# Fitting a nanobody to bacterial PhnA

This site on the bacterial protein PhnA mixes greasy helical side chains with charged loop residues and an exposed stretch of backbone at the chain's end. A binder must cover the nonpolar surface without stranding polar groups that would otherwise bond to water.

Target: MFWRIITHTCGHRERISADGPYVVVEQRLRKARQSMCDSCTGHVNRWDNKLLGFCDLWGTQRQCDQAEPIRRRALNRVDALARHARIGEQDAFAVLRRQILHRDDAAWWIEHRDDAVEILAQNIEL

Starting nanobody: QVQLVETGGGLVQPGGSLRLSCTASGFTISNSLLTWYRQAPGKQRELVAVIGSSGSSTNYTDSVRGRFTISRDNTKNMVYLQMNSLKPEDTAVYYCNVFLRSSWGQGTQVTVSS

Predicted complex (target, then binder):
Amino acid sequence: MFWRIITHTCGHRERISADGPYVVVEQRLRKARQSMCDSCTGHVNRWDNKLLGFCDLWGTQRQCDQAEPIRRRALNRVDALARHARIGEQDAFAVLRRQILHRDDAAWWIEHRDDAVEILAQNIEL
Amino acid sequence: QVQLVETGGGLVQPGGSLRLSCTASGFTISNSLLTWYRQAPGKQRELVAVIGSSGSSTNYTDSVRGRFTISRDNTKNMVYLQMNSLKPEDTAVYYCNVFLRSSWGQGTQVTVSS
Repeated sequence: MFWRIITHTCGHRERISADGPYVVVEQRLRKARQSMCDSCTGHVNRWDNKLLGFCDLWGTQRQCDQAEPIRRRALNRVDALARHARIGEQDAFAVLRRQILHRDDAAWWIEHRDDAVEILAQNIEL
Repeated sequence: QVQLVETGGGLVQPGGSLRLSCTASGFTISNSLLTWYRQAPGKQRELVAVIGSSGSSTNYTDSVRGRFTISRDNTKNMVYLQMNSLKPEDTAVYYCNVFLRSSWGQGTQVTVSS
């Protein structure tokens, strides 16, 4: 098992697996050097989502960090769908948007990363 | 892509009643917000009524309030539009739609005439 130490754009260092074909390993190292570490990425995602109106997530730190981009994608999808709302659907999209902003269970977001919007849309009261 | 089927339309005299049904072929419409629309010839499609996922919340366009009742039976996977005191201006093709889940169906024709 081989490892390389790289420095992220945020200045933090990471020990990355160098196992595998040379081209795959070099691409992995190049991508890591061009990005923030996981901790800094999580911090930025939390701040960005707080500015968008999301509540604080509940869960382990790892779960919350993983859920932040998942719930942001869900919000972006709802806003895109709302731009093409049928007459009379605007209040339903507003309710759905509020449910997304207030869904605080990080594990739930991870479990429903592919169907969160569809599930929340099944529980709309006006 | 999911399609809904509207049924229950027909020809009726002014003052009469009809009951429309909205069903889905091959999927469940229970627990989904559902909206009825109508479109008269040469006019834009307009909102008629909306019912929330449990059936506890409803709303209506002003021209039908007090005459039409939207309801649902989630145990039967059915949504209904009861239309009473029908008027010639209610003549239209009626469509149902489920929030986020459906394209337009063919609708059901309601004709109110002497």

Structures and changes in binding alike are computer predictions, not laboratory observations. Numbering runs sequentially along each chain, without an antibody scheme. Swapped residues are the binder's, and the residues they touch are the target's. Each step modifies the reference, the best design so far.

## Step 1: Gly52Arg and Ser57Lys

In CDR2, Gly52 grazes Ile124 and Glu125, while Ser57 hydrogen-bonds to Glu125 and the Leu126 backbone. What does positive charge do here?

Result: The pair is predicted to destabilize the complex greatly, leaving no reliable pose. Crowding may outweigh any attraction to Glu125.

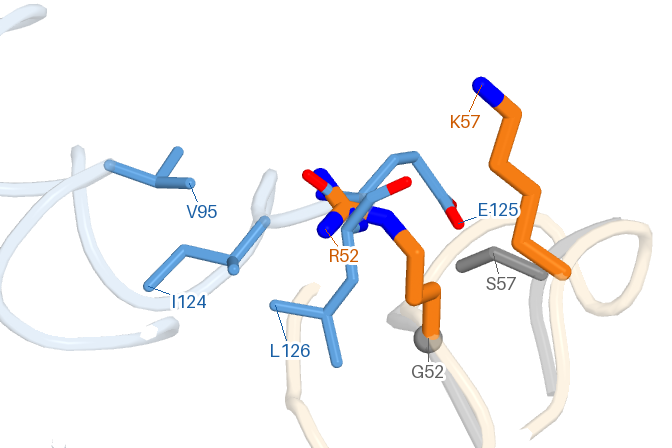
Gly52Arg and Ser57Lys overlaid on the earlier pose near Ile124, Glu125 and Leu126, with old side chains gray, new ones orange and target residues blue. These views use one predicted model apiece and draw its polar contacts as dashes; the description keeps to bonds found in a majority of the models.

## Step 2: Val50Phe and Phe99Gly

Val50 in CDR2 rests against Leu126. Phe99 in CDR3 contacts Glu89, Ala92, Phe93, Leu96, Ala121 and Ile124. Can one ring be traded for another?

Result: Strong destabilization is predicted, and the binding position becomes uncertain. Glycine probably leaves a nonpolar patch uncovered, though Phe50 may contribute.

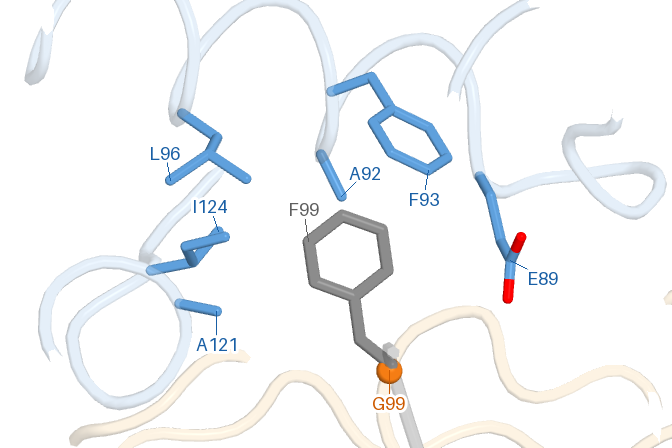
Phe99Gly overlaid on the earlier pose among Ala92, Phe93, Leu96 and Ile124.

## Step 3: Gly52Leu and Gly55Pro

Both glycines skim Glu125, and Gly52 also Ile124. How does CDR2 take a stiffer backbone?

Result: The swaps are predicted to destabilize the complex severely, with no dependable placement. The loop may need glycine's flexibility.

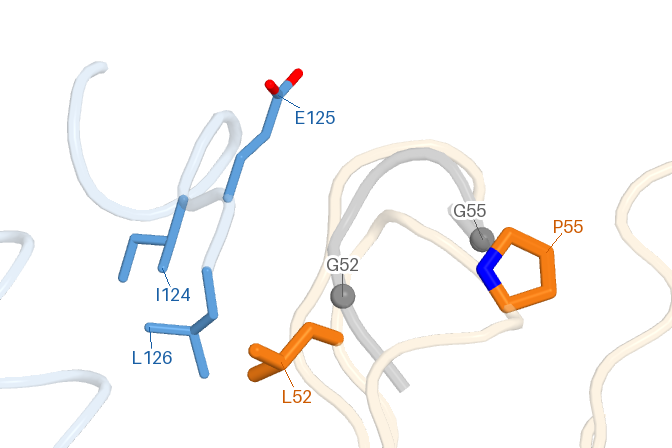
Gly52Leu and Gly55Pro beside Ile124, Glu125 and Leu126.

## Step 4: Ser53Thr

Ser53 lies against Asn123 and hydrogen-bonds to Glu125 and the backbone of Gln122 and Ile124. What does one methyl group change?

Result: It is predicted to destabilize the complex. Thr53 still bonds to Ile124 and Glu125, but loses the Gln122 bond and Asn123 contact. Branching probably disturbs a close fit.

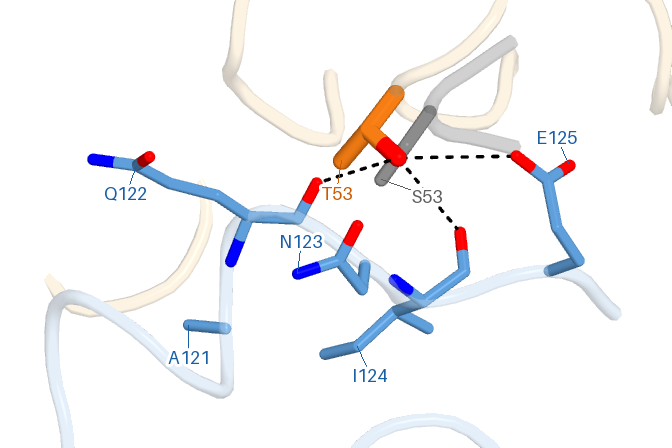
Ser53Thr beside the stretch from Ala121 to Glu125.

## Step 5: Ser53Glu and Ser56Pro

Ser53 binds the terminal backbone, and Ser56 hydrogen-bonds to Glu125. How do an acid and a proline fare?

Result: The model predicts heavy destabilization and cannot settle on a pose. Glu53 may repel Glu125, and proline cannot donate a hydrogen bond.

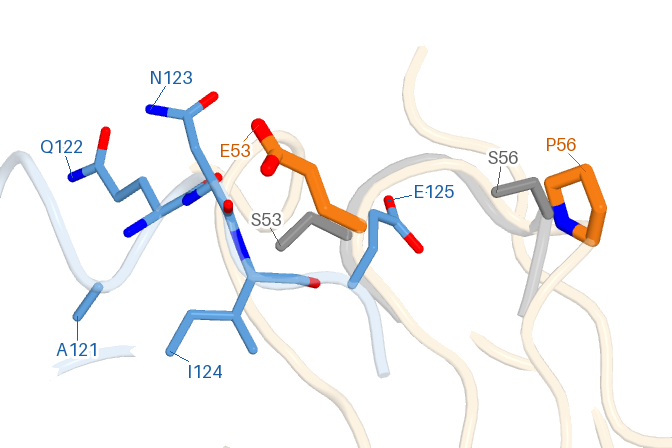
Ser53Glu and Ser56Pro overlaid on the earlier pose near Gln122, Ile124 and Glu125.

## Step 6: Val50Leu and Ser103Asn

Val50 touches Leu126, while Ser103 in CDR3 brushes Arg86. What comes of enlarging both?

Result: These modest swaps are predicted to destabilize the complex sharply, and no trustworthy pose emerges. Space at position 50 may be limited, but neither swap is isolated.

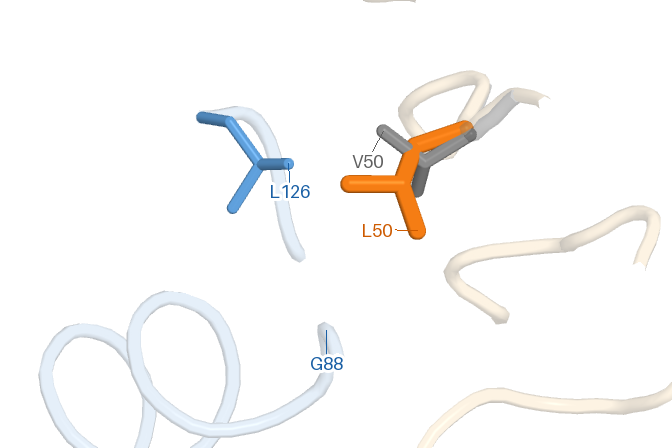
Val50Leu overlaid on the earlier pose near Gly88 and Leu126.

## Step 7: Asn97Ser

Asn97 in CDR3 presses against Arg86 and hydrogen-bonds to it. How does a shorter polar group compare?

Result: The swap is predicted to stabilize the complex and enters the reference. Ser97 keeps the bond without the packing, perhaps giving the arginine more room.

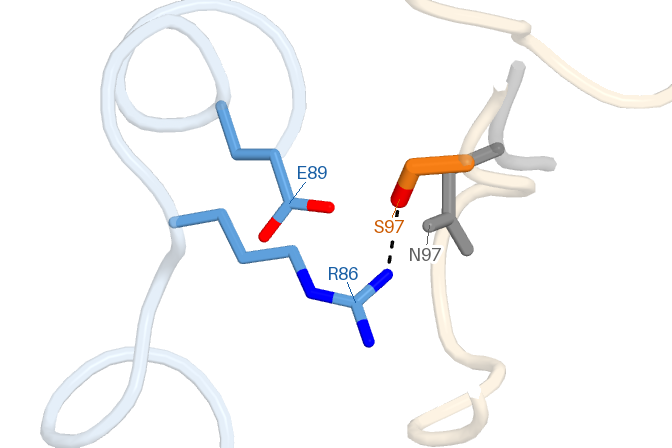
Asn97Ser beside Arg86 and Glu89.

## Step 8: Phe99Ser and Leu100Met

Phe99 covers the helical patch, and Leu100 meets Phe93 and Ala121. Can a hydroxyl and a flexible chain do this job?

Result: A large destabilization is predicted, with the pose unresolved. Serine is probably too small and polar, while methionine's share is unknown.

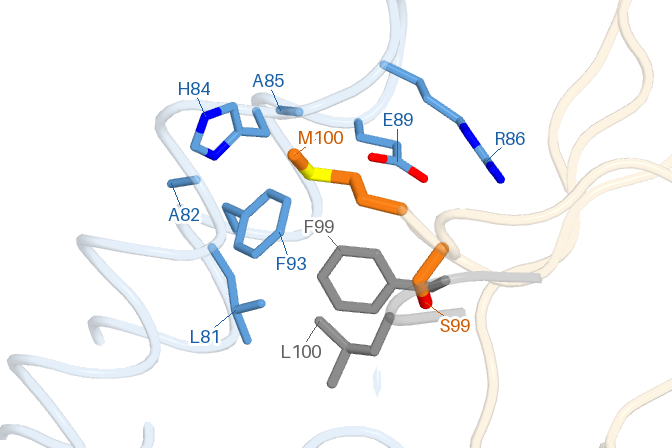
Phe99Ser and Leu100Met overlaid on the earlier pose near Arg86, Glu89 and Phe93.

## Step 9: Gly52Pro and Ser53Glu

Gly52 lies near Ile124, whose backbone pairs with Ser53. What if proline precedes an acid here?

Result: The complex is predicted to be greatly destabilized and lacks a credible arrangement. Proline may distort the backbone pairing, and Glu53 again brings like charges together.

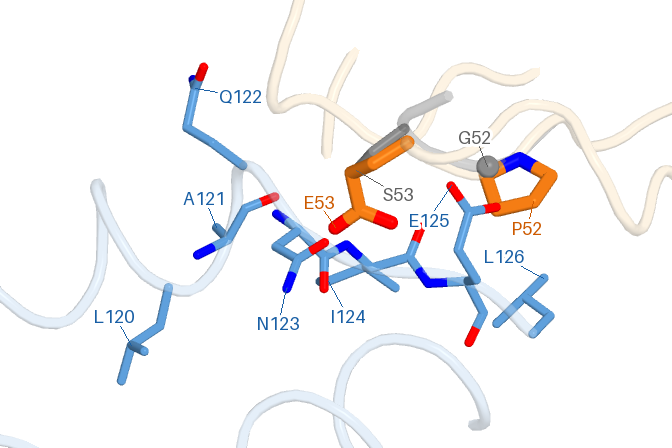
Gly52Pro and Ser53Glu overlaid on the earlier pose near Asn123, Ile124 and Glu125.

## Step 10: Ser102Pro and Ser103Gln

The Ser102 backbone hydrogen-bonds to Arg86, which Ser103 only brushes. How does this end of CDR3 respond?

Result: Together the swaps are predicted to stabilize the complex, and both are carried forward. Each scarcely reaches Arg86, and the bonds from position 102 and from the binder's Ser56 to Glu125 disappear. Contacts do not explain the gain, though proline might steady the loop.

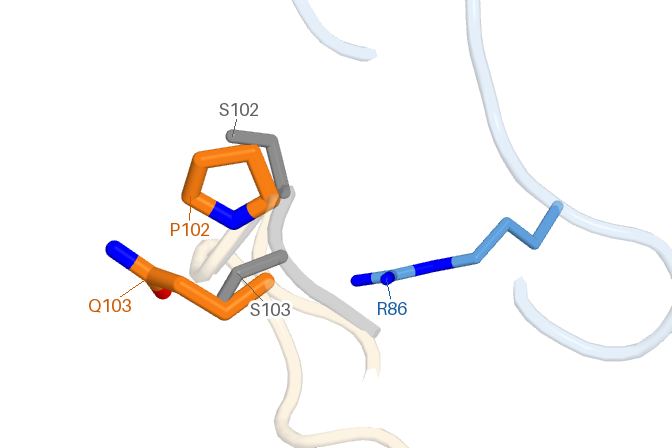
Ser102Pro and Ser103Gln beside Arg86.

## Step 11: Leu33Asn and Phe99His

Leu33 in CDR1 contacts Ala92, Ile124 and Leu126, adjoining Phe99's patch. Can similarly sized polar residues substitute?

Result: They are predicted to destabilize the complex severely, leaving its geometry in doubt. Burying polar groups against hydrocarbon is a likely cost.

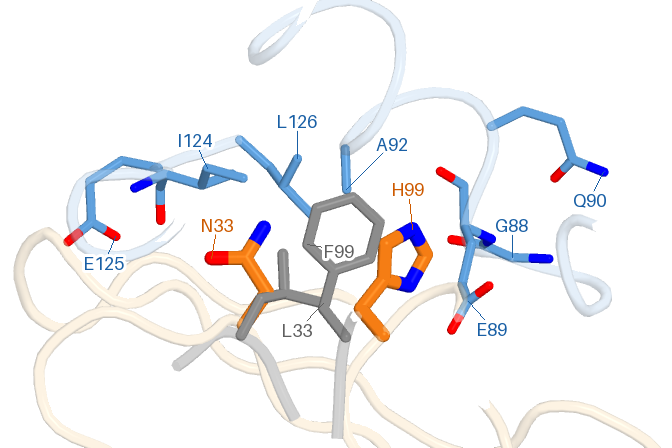
Leu33Asn and Phe99His overlaid on the earlier pose near Ala92, Ile124 and Leu126.

## Step 12: Ser56Leu

Ser56 now only skims Glu125. Does a greasy side chain matter here?

Result: Predicted stability is essentially unchanged, so the reference keeps serine. Leu56 stays peripheral, which probably explains the tolerance, while the binder's Ser57 adds a backbone bond to Glu125.

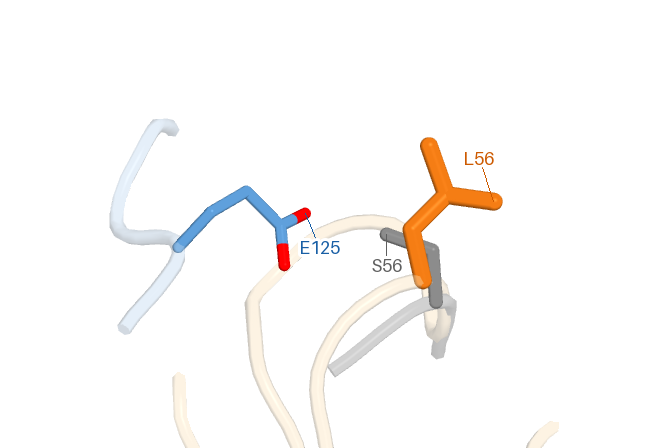
Ser56Leu beside Glu125.

## Step 13: Leu33Asp and Phe99Gly

Leu33 and Phe99 both cover Ala92 and Ile124. What follows from adding charge and removing the ring?

Result: Major destabilization is predicted, without a convincing pose. Aspartate is costly to bury, and glycine presumably leaves a gap.

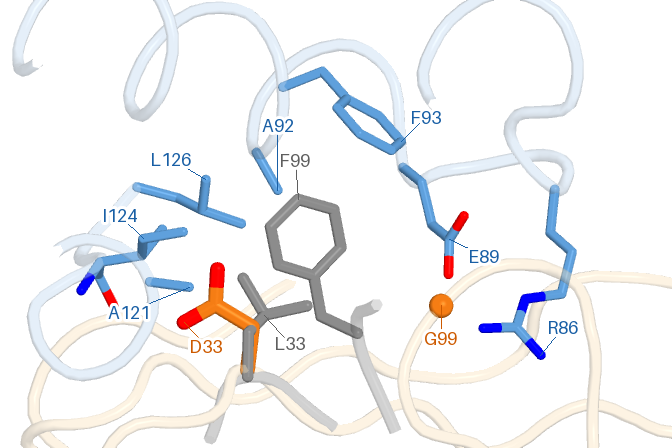
Leu33Asp and Phe99Gly overlaid on the earlier pose near Ala92, Phe93 and Ile124.

## Step 14: Asn31Tyr and Leu33Val

In CDR1, Asn31 rests on Gln122, and Leu33 spans Ala92, Ile124 and Leu126. What if one grows and the other shrinks?

Result: This combination is predicted to stabilize the complex and becomes the reference. Tyr31 lies against Gln122, while Val33 keeps Ala92 and Ile124 but releases Leu126. Either the broad ring or a neater nonpolar fit could be responsible.

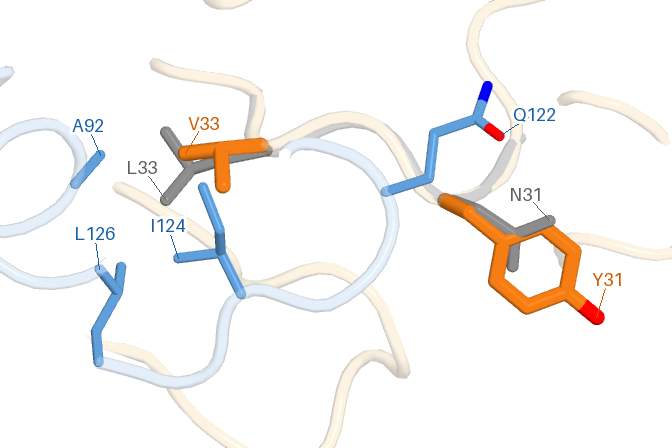
Asn31Tyr and Leu33Val beside Ala92, Gln122, Ile124 and Leu126.

## Step 15: Gly52Tyr and Phe99Ile

Gly52 grazes Ile124, Glu125 and Leu126, and Phe99 fills the helical patch. How does redistributing bulk work out?

Result: The pair is predicted to destabilize the complex. Tyr52 packs against those terminal residues, so bulk can fit, but the binder's Val50 loses Leu126 and its Ser57 loses Glu125. Ile99 no longer reaches Leu96, Ala121 or Ile124. These losses probably outweigh the gains, which include the binder's Leu100 meeting Val117 and Glu118.

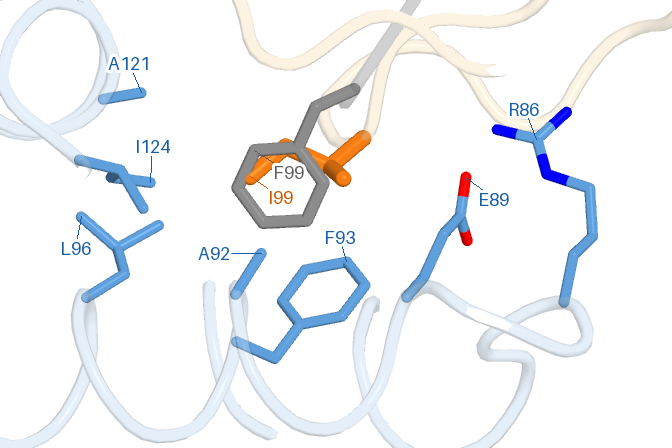
Phe99Ile among Glu89, Ala92, Phe93, Leu96, Ala121 and Ile124.

## Step 16: Ser53Lys and Ser57Asn

Ser53 hydrogen-bonds to the backbone from Gln122 to Ile124, and Ser57 to Glu125 and the Leu126 backbone. What do longer polar groups offer?

Result: They are predicted to destabilize the complex greatly. Lys53 bonds to Asn123 and retains the backbone pairing with Ile124, but serine's side-chain bonds vanish. Asn57 holds only Leu126, and the binder's Ser54 loses its backbone bond to Glu125. Short hydroxyls seem better spaced for this network.

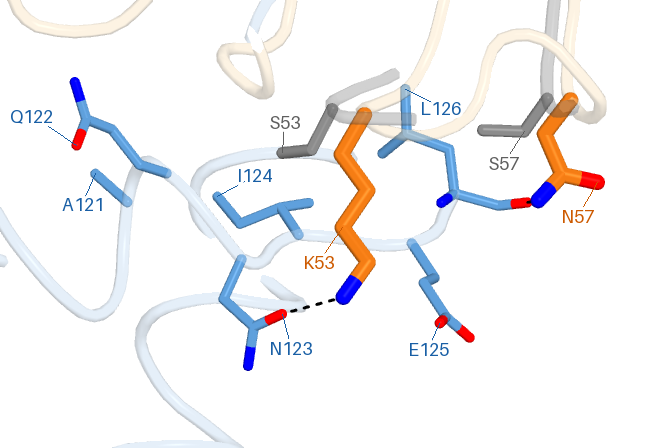
Ser53Lys and Ser57Asn beside the stretch from Ala121 to Leu126.

## What this target wants

The best design comes from step 14 and carries Asn31Tyr, Leu33Val, Asn97Ser, Ser102Pro and Ser103Gln. Its complex is confidently modelled and predicted to be far more stable than the starting one.

Final nanobody: QVQLVETGGGLVQPGGSLRLSCTASGFTISYSVLTWYRQAPGKQRELVAVIGSSGSSTNYTDSVRGRFTISRDNTKNMVYLQMNSLKPEDTAVYYCSVFLRPQWGQGTQVTVSS

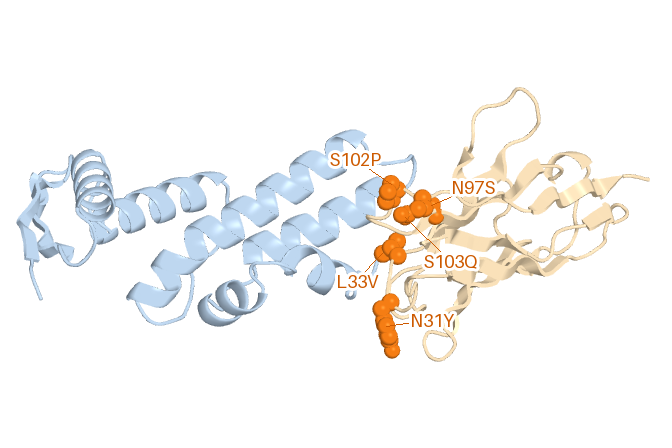
The final complex, with the target pale blue, the binder pale orange and changed side chains as orange spheres.

The predictions favor nonpolar cover for the target's Ala92, Phe93, Leu96, Ile124 and Leu126, supplied by the binder's Phe99, Leu100, Val33 and Val50. They favor serines at binder positions 53, 54 and 57 for hydrogen bonding along the target's Gln122 to Leu126.

Near the target's Arg86, the binder's small Ser97 is preferred to asparagine, while the backbone of its Val98 and Arg101 supplies hydrogen bonds and its framework Trp104 adds packing. Tyr31 with Val33, and Pro102 with Gln103, are supported as pairs.

The predictions disfavor enlarging the binder's Ser53. They also caution against replacing its Phe99 or Gly52, enlarging Val50, making position 33 polar or adding proline to CDR2, although each of these is tested only alongside another swap.